# An antibody Fv against a Geomicrobium DUF3887 protein

An arginine on one helix distinguishes this largely hydrophobic site on the DUF3887 domain-containing protein of an unclassified Geomicrobium. The starting antibody Fv meets it with acidic side chains from both VH and VL. All structures and outcomes here express a computational model's view of the interface, and none is a laboratory measurement.

Target sequence: MKHWVLIGIVTSLLLTGCQEQGSVNLSEAERFIDRMQSGEFKEAAEQISVDLKAHISPELIEDAWVTANERYGNVLQYDYVNTKFEDGFETIYFHGTVTDMQRLVSVSFNEQDDVIGFHFTHEE

Starting design: VH: EVQLVESGGGLVQPGRSLTLSCGASGFTFILSDMHWVRQAPGKGLEWVSGISSVLQTKGYADSVKGRFIISRDNAKNSLYLHMRSLTAEDTALYYCAKELYDFFVPGFELAYWGQGTLVTVSS VL: QSVLTQPPSVSAAPGQKVAISCSGSTSNIRIYEVSWYQQFPGTAPKLLLYDNSKRPSGIPDRFSGSKSGTSATLGITGLQTGDEAVYFCSTPEISEFKALFGGGTKLTVL

Co-folded model of the target and the binder:
Amino acid sequence: MKHWVLIGIVTSLLLTGCQEQGSVNLSEAERFIDRMQSGEFKEAAEQISVDLKAHISPELIEDAWVTANERYGNVLQYDYVNTKFEDGFETIYFHGTVTDMQRLVSVSFNEQDDVIGFHFTHEE
Amino acid sequence: EVQLVESGGGLVQPGRSLTLSCGASGFTFILSDMHWVRQAPGKGLEWVSGISSVLQTKGYADSVKGRFIISRDNAKNSLYLHMRSLTAEDTALYYCAKELYDFFVPGFELAYWGQGTLVTVSS
Amino acid sequence: QSVLTQPPSVSAAPGQKVAISCSGSTSNIRIYEVSWYQQFPGTAPKLLLYDNSKRPSGIPDRFSGSKSGTSATLGITGLQTGDEAVYFCSTPEISEFKALFGGGTKLTVL
Repeated sequence: MKHWVLIGIVTSLLLTGCQEQGSVNLSEAERFIDRMQSGEFKEAAEQISVDLKAHISPELIEDAWVTANERYGNVLQYDYVNTKFEDGFETIYFHGTVTDMQRLVSVSFNEQDDVIGFHFTHEE
Repeated sequence: EVQLVESGGGLVQPGRSLTLSCGASGFTFILSDMHWVRQAPGKGLEWVSGISSVLQTKGYADSVKGRFIISRDNAKNSLYLHMRSLTAEDTALYYCAKELYDFFVPGFELAYWGQGTLVTVSS
Repeated sequence: QSVLTQPPSVSAAPGQKVAISCSGSTSNIRIYEVSWYQQFPGTAPKLLLYDNSKRPSGIPDRFSGSKSGTSATLGITGLQTGDEAVYFCSTPEISEFKALFGGGTKLTVL
């Protein structure tokens, strides 16, 4: 089972709206994606929570990004979709432009506003 | 060296509950997605449940949804499967499995498996 | 009911080749990568192929994989008696947070 399928599957109907101001970490999620797209993996790693950072190198983040783009197509543009708050976590979802299917990309944050997850999933 | 050791299997009566445990070592448990896969005697593999690393997103096969609860204790490097309302159809060897890649890396590839723990549901 | 369908058995002589099919749907194989597992009697399954066609370390290149549309195929060339095992395909399912295994194919090397 793919990480992206197990984590952050968005099968529910998403109500579109102008809810960007309702998200705590929208700008940080966009910055994380921008850094990944720009190859700034060291800078992206600095956004990760302290307790996870001890186990995660910039090289691991780069490998994950490259693997995801190989499997699901390059994320060239992204547009905000929705934000969910669950169990003290904030998850921010984006549509990414991909070659074969529309993918969702998500960034998850803990209560300290650090990145604790980054996932690709599939929109039905 | 990745090691997964299941325990908690045994003979139980229909309608009863049982909790399986999987002790993990040789890898950074908090970064790994973990799964339970079962195999009834003489039958094929059935994915039962999975739990993601940090967010602990949980998935269940239709055959166990509502009856089984997967959980993990990252401080103890342990994976659990709480099984309720057991029936004869739940009789199987239950494997604990780890995905090939850790955190962020996309994929569903069960590269590491335990030896399994046998659950027999019989009167 | 989403299922992955495999032939129950296949057979071929040593040195020959065989293909094992895995038929799924638009909610699984068409959109997700396929993995294959090899299981000898009395042992846990072993990851044979992942990402449709990639081999983990230690798997010889006579094992190959492909997918097209809603189907995947495991190819084995240069068959050896030691290849006699049950082979399972697997892939995620889109409709819920799930994975599927095929029913398994028993390979007999005659």

Numbering is sequential along each chain. Binder residues carry VH or VL, and residues without a chain label, such as that arginine, Arg71, belong to the target.

## CDR-H3 and its neighbouring loops

The first mutant combines VH Y101F with VL F97Y, and the predicted effect on binding, judged against the starting design, is neutral. VH Tyr101 only grazes Arg71, whereas phenylalanine, lacking the hydroxyl, rests against Thr67 and Arg71. VL Tyr97 reaches Met1 from a position that had no stable partner. The pose moves, bringing VH Phe104 to Met36 and VH Val105 to Ala68, but the added contacts yield no evident benefit. The starting sequence remains the working design.

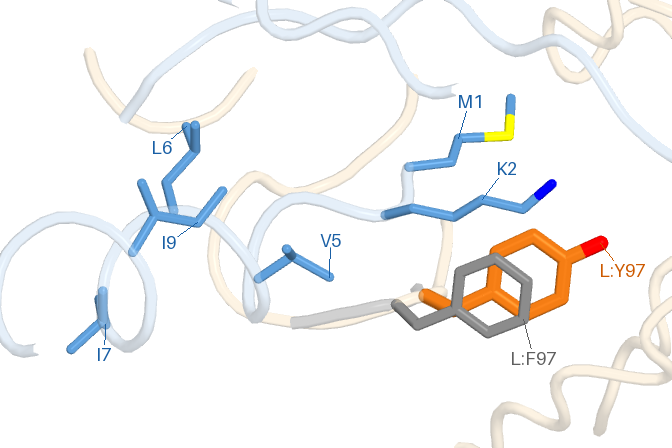
VL F97Y is shown near Met1, Lys2 and Val5, with the old side chain gray, the new one orange and target residues blue. Throughout, dashed lines are the polar contacts of just the one model drawn; the text counts only contacts that most of the models share.

All told, the VH Y101H and VL Y32N mutant is predicted to bind the target no differently. VH His101 trades a faint contact with Arg71 for one with Thr67. The smaller VL Asn32 only skims His122, against which the tyrosine lay, and VL Ile31 also loses its packing there. This edge of the interface seems tolerant, and neither edit is kept.

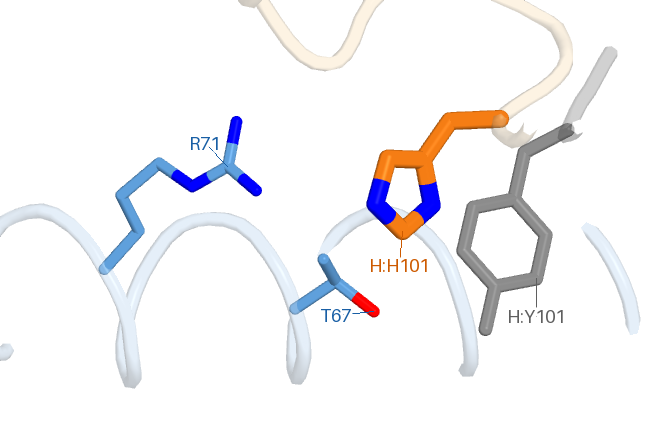
VH Y101H is shown beside Thr67 and Arg71.

Assessed for binding, the mutant carrying VH Q56G and VH F103L is modelled as stronger than the working design. VH position 56, in CDR-H2, has no persistent contact before or after. In CDR-H3, VH Phe103 lay against Ile56, Ile116 and Gly117; leucine keeps Ile56 and turns to the helical Leu60 and Ala64. VH Phe104 leaves Phe32 and gains Met36, Trp65 and Phe120. The smaller leucine may let the neighbouring ring settle among these hydrophobic residues, although the glycine could also contribute. Both edits enter the working design.

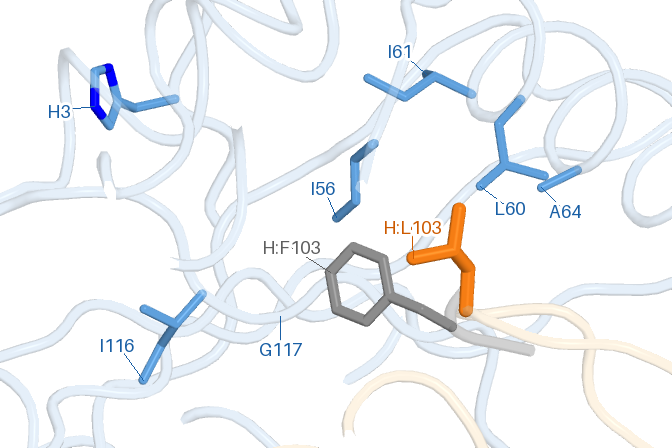
VH F103L is shown among Ile56, Leu60, Ala64, Ile116 and Gly117.

## The strand face and the VL contacts

With VH L55K and VL Y32F, the binder is expected to bind less tightly. Beforehand, VH Leu55 covers Phe89, Ser108 and Ile116 on the strands, and VL Tyr32 lies against His122. The mutant cannot be placed reliably, so its contacts are unknown. A charge on a mostly nonpolar patch is a plausible cause, but the lost hydroxyl is not tested separately. Both edits are dropped.

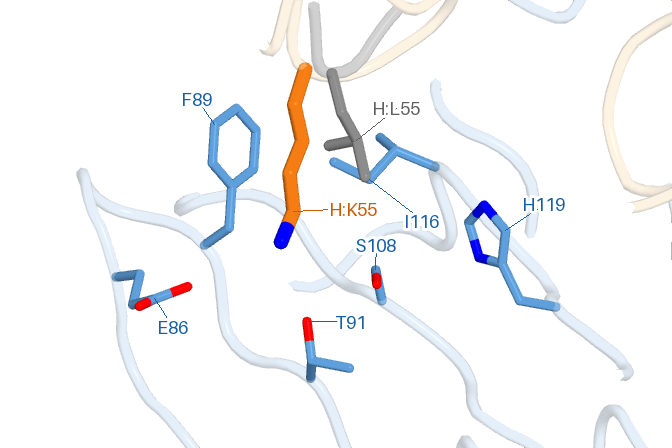
VH L55K is shown with Phe89, Ser108 and Ile116.

The computed verdict on VH Y101Q, VL I31W and VL D51S is reduced binding. VH Gln101 scarcely reaches Thr67, which the tyrosine contacts in the working design. VL Trp31 turns a marginal contact into packing against Met101 and His122, with a backbone hydrogen bond to the latter. VL Ser51 replaces a salt bridge to Arg71 with a hydrogen bond, while VL Glu33 gains a salt bridge there. VH Phe104 loses Trp65 and Phe120, so peripheral gains may fail to repay central losses. The working design stands.

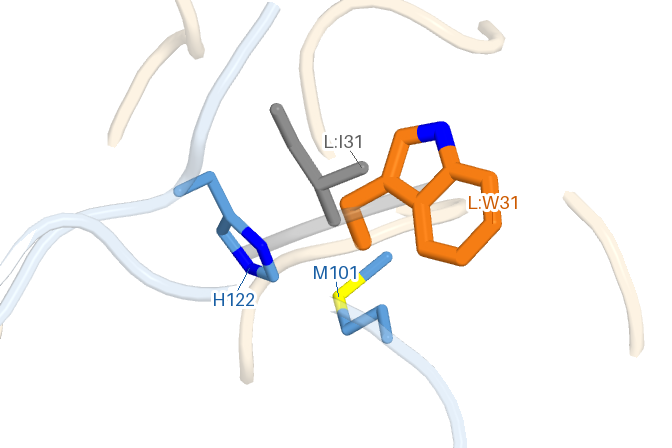
VL I31W is shown beside Met101 and His122.

## The helical face, CDR-H1 and CDR-H3

The predicted effect of VH V105Y on binding is a reduction. Valine sits against Ala64 and Thr67, whereas tyrosine spans Thr67 and Arg71 and hydrogen-bonds to the arginine. In the altered pose VL Arg30 pairs with Glu124, but VH Leu103 loses Ala64 and VH Phe104 loses Trp65 and Phe120. The bulky ring probably displaces its neighbours, and it is not retained.

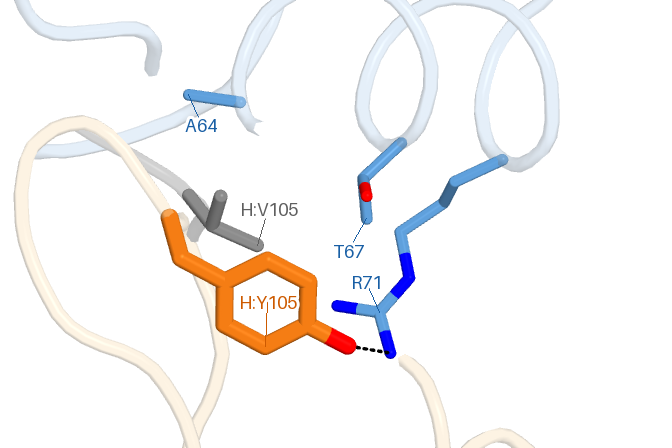
VH V105Y is shown with Ala64, Thr67 and Arg71.

Overall, the VH L31A mutant is predicted to bind the target more strongly. Shortening this CDR-H1 side chain gives up packing against His55 and Ile56 and leaves only a glancing contact with Leu60. The binder resettles, with VH Leu103 gaining Ile61 and VH Phe104 gaining Ala68. The benefit may therefore arise indirectly, through the seating of CDR-H3. The edit joins the working design.

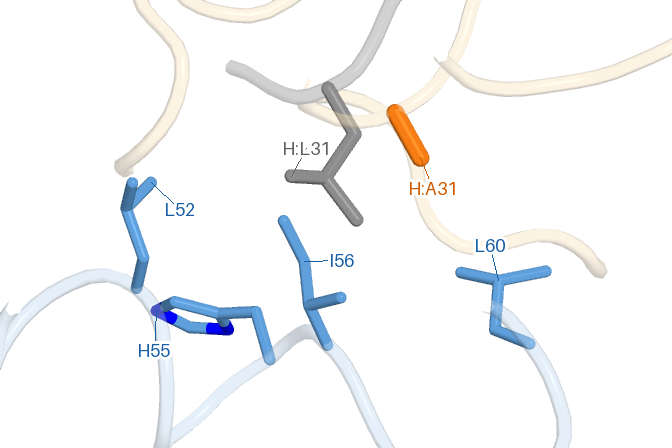
VH L31A is shown near Leu52, His55, Ile56 and Leu60.

When VH V105I, VH F108L and VL S95G are assessed together, modelled binding is weaker than that of the working design. VH Ile105 leaves Ala64, keeps Thr67 and extends to Ala68, Arg71 and Tyr72. VH position 108 has no lasting contact in either form, and VL Gly95 just brushes Glu124. VH Ile30 gains Ile56, but VH Leu103 loses Ile61 and VH Phe104 loses Ala68 and Phe120. No single edit can be blamed, and none is carried forward.

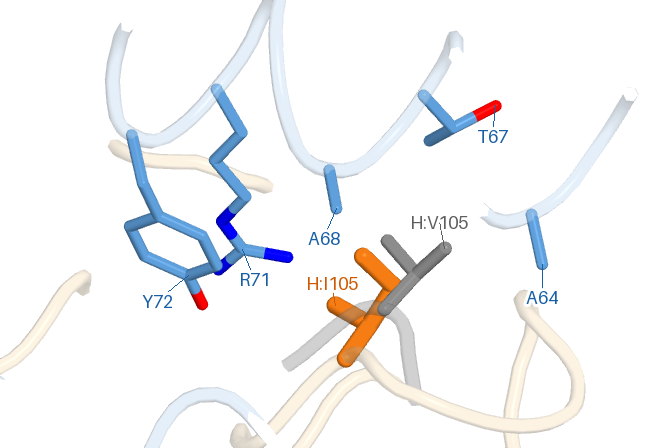
VH V105I is shown along Ala64, Thr67, Ala68, Arg71 and Tyr72.

With VH V105I alone, the binder is expected to bind less tightly. Isoleucine covers Thr67, Ala68 and Arg71, where valine covered Ala64 and Thr67. VH Phe104 exchanges Ala68 for Ile61, VH Pro106 gains a backbone hydrogen bond to Tyr72, and VL Asp51 closes on Arg71. Against this, VH Tyr101 loses Arg71 and VH Leu103 loses Ile61. These mixed changes do not clearly explain the result, and valine stays.

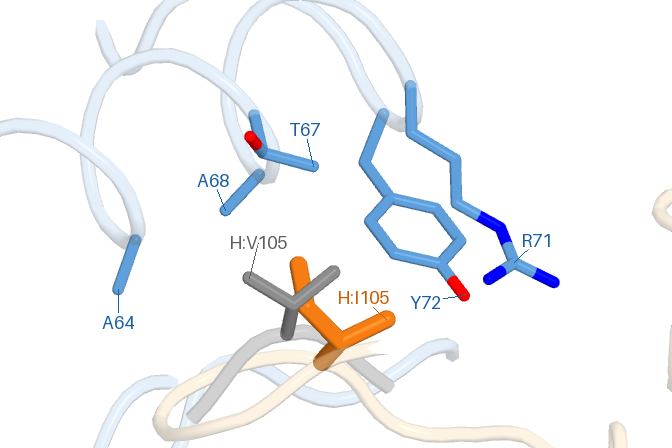
The single edit VH V105I is shown beside Ala64, Thr67, Ala68 and Arg71.

The computed verdict on VH A31L, VH V105I and VH G107S is improved binding. The restored VH Leu31 regains His55 and Ile56, and VH Ile105 spreads over Thr67, Ala68, Arg71 and Tyr72. VH Ser107 only grazes Arg71, much as glycine grazed Met1 and Arg71. In the new pose VH Phe104 forms a hydrogen bond with Phe120, backbone to backbone, VH Pro106 meets His119 and VH Leu55 recovers Phe89.

The contacts lost with VH V105I alone are lost here too, so those losses cannot be decisive by themselves. Both VH Leu31 and VH Ile105 were the less favoured choice in single comparisons, which suggests that the serine, or the combination, allows a better fit to the strands. The serine is never isolated, and all three edits pass into the working design.

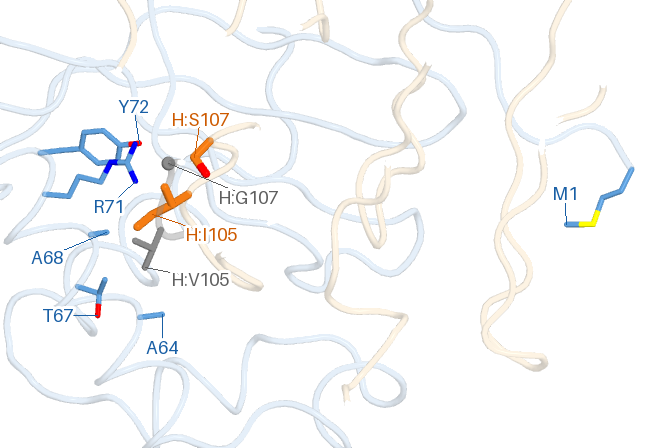
VH V105I and VH G107S are shown with Met1, Thr67, Ala68, Arg71 and Tyr72.

## Between the helix and the C-terminal strand

The predicted effect of VH F104M, VH I105E and VL I31Q is a large reduction in binding. VH Phe104 lay among Met36, Ala64, Trp65 and Phe118; methionine moves to Thr67, Ala68 and Tyr72 and lacks the backbone bond to Phe120. VH Glu105 leaves the helix for Phe120 and Thr121, and VL Gln31 loosens contact with His122. VH Pro106 also loses His119, and the salt bridge from VL Asp51 to Arg71 breaks. Removing the ring and adding a charge beside it probably unseats the loop. The edits are discarded.

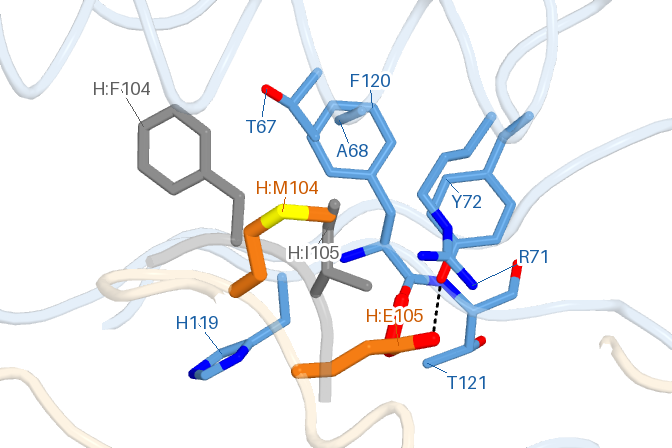
VH F104M and VH I105E are shown with Thr67, Ala68, Tyr72, Phe120 and Thr121.

On balance, the VH P106T mutant is predicted to bind no differently. Threonine keeps only a trace of the proline's contact with His119. As the pose adjusts, VH Tyr101 gains a hydrogen bond to Arg71 and VL Glu33 loses a salt bridge to Arg103, changes that may offset each other. The working design keeps proline.

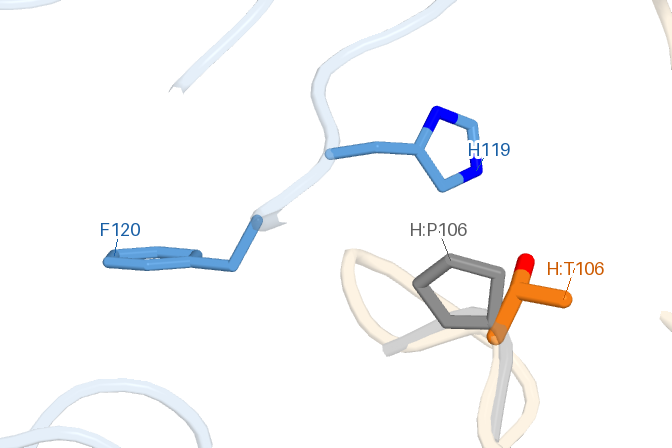
VH P106T is shown beside His119 and Phe120.

Assessed for binding, the VL R30G and VL S95G mutant is modelled as equal to the working design. Neither original side chain engages the target consistently, and the glycines add only a faint contact between VL Gly95 and Glu124. This fits positions at the margin of the interface, and neither edit is adopted.

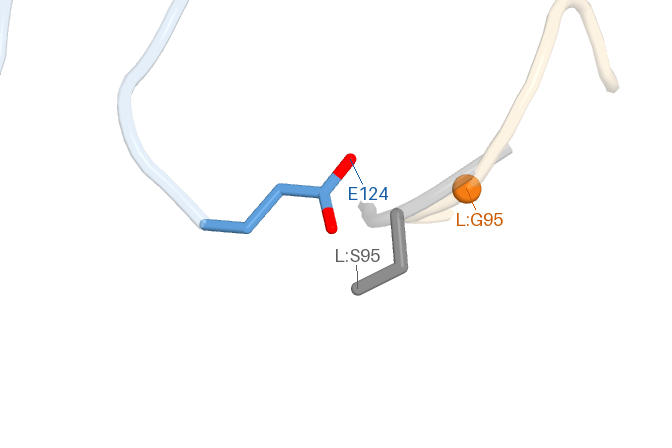
VL S95G is shown near Glu124.

With VH V54I, VH Y101F and VH I105V, the binder is expected to bind far less tightly. VH Ile54 keeps Leu52 but loses Ile116, while VH Phe101 meets Thr67 as tyrosine did. VH Val105 holds Ala68 and Tyr72 but gives up Thr67 and Arg71, and the changed pose draws VL Ile31 off His122. Thinner packing on both strand and helix may be responsible, though the contributions cannot be separated. The working design is unchanged.

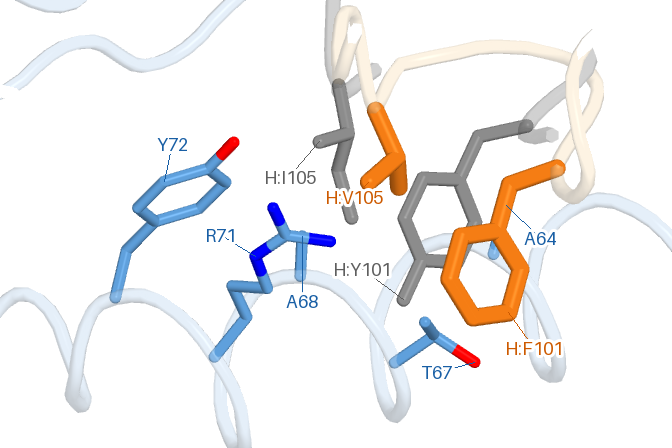
VH I105V and VH Y101F are shown with Thr67, Ala68, Arg71 and Tyr72.

The computed verdict on VH F104V, VL I31L and VL S95D is greatly reduced binding. VH Val104 reaches only Thr67, forfeiting the ring's hydrophobic cluster and the backbone bond to Phe120. VH Ile105 swings from Thr67, Ala68 and Arg71 to Phe120 and Thr121. VL Leu31 replaces packing against His122 with a backbone hydrogen bond, and VL position 95 still has no stable partner. The loop rearranges much as in the mutant containing VH F104M, which implicates the missing ring. These edits are set aside.

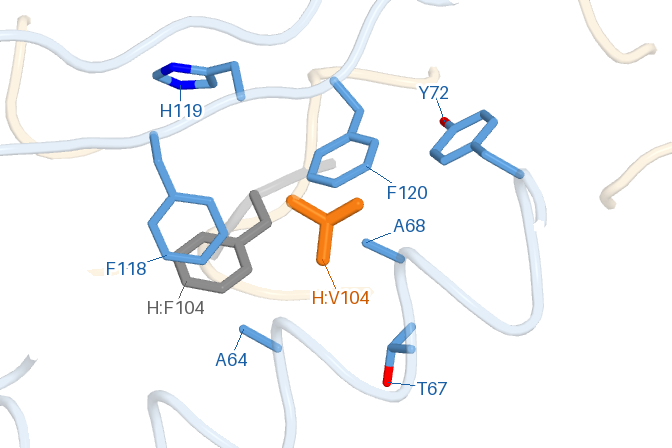
VH F104V is shown among Ala64, Thr67, Phe118 and Phe120.

## The interface as a whole

The best design carries VH Q56G, F103L, V105I and G107S, with VL unchanged. It is predicted to bind far better than the starting design, and its interface is modelled with moderate confidence.

Final design: VH: EVQLVESGGGLVQPGRSLTLSCGASGFTFILSDMHWVRQAPGKGLEWVSGISSVLGTKGYADSVKGRFIISRDNAKNSLYLHMRSLTAEDTALYYCAKELYDLFIPSFELAYWGQGTLVTVSS VL: QSVLTQPPSVSAAPGQKVAISCSGSTSNIRIYEVSWYQQFPGTAPKLLLYDNSKRPSGIPDRFSGSKSGTSATLGITGLQTGDEAVYFCSTPEISEFKALFGGGTKLTVL

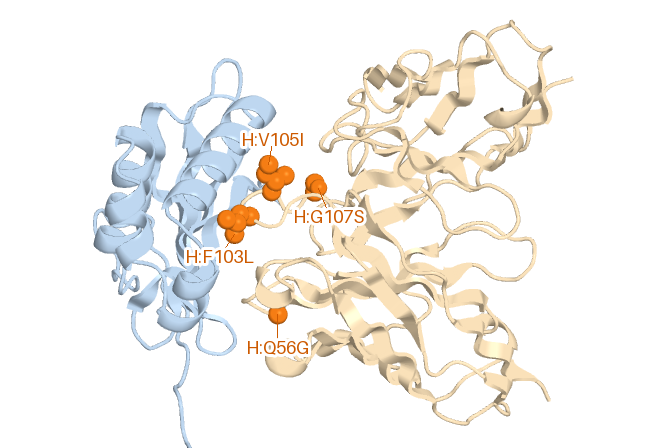
The final complex is shown with the target pale blue, the binder pale orange and the side chains that differ from the start as orange spheres.

The predictions favour a hydrophobic CDR-H3 tip that bridges helix and strand. They prefer leucine at VH 103, against Ile56, Leu60 and Ala64, adopted together with VH Gly56. At VH 104 they favour phenylalanine, with its ring among Met36, Ala64, Trp65 and Phe118 and its backbone bonded to Phe120. VH 105 suits a branched aliphatic side chain whose best size depends on context: valine with VH Ala31 and VH Gly107, and apparently isoleucine with VH Leu31 and VH Ser107.

Around this centre, the favoured design keeps nonpolar VH Val54 and VH Leu55 over Ile116, and acidic VH Glu109, VL Glu33 and VL Asp51 around Arg71. VH 106 and the VL margin tolerate some change. The predictions argue against tyrosine at VH 105 and, on the less direct evidence of combined edits, against a charge at VH 55 or VH 105, removal of the acid at VL 51 and, above all, loss of the aromatic ring at VH 104.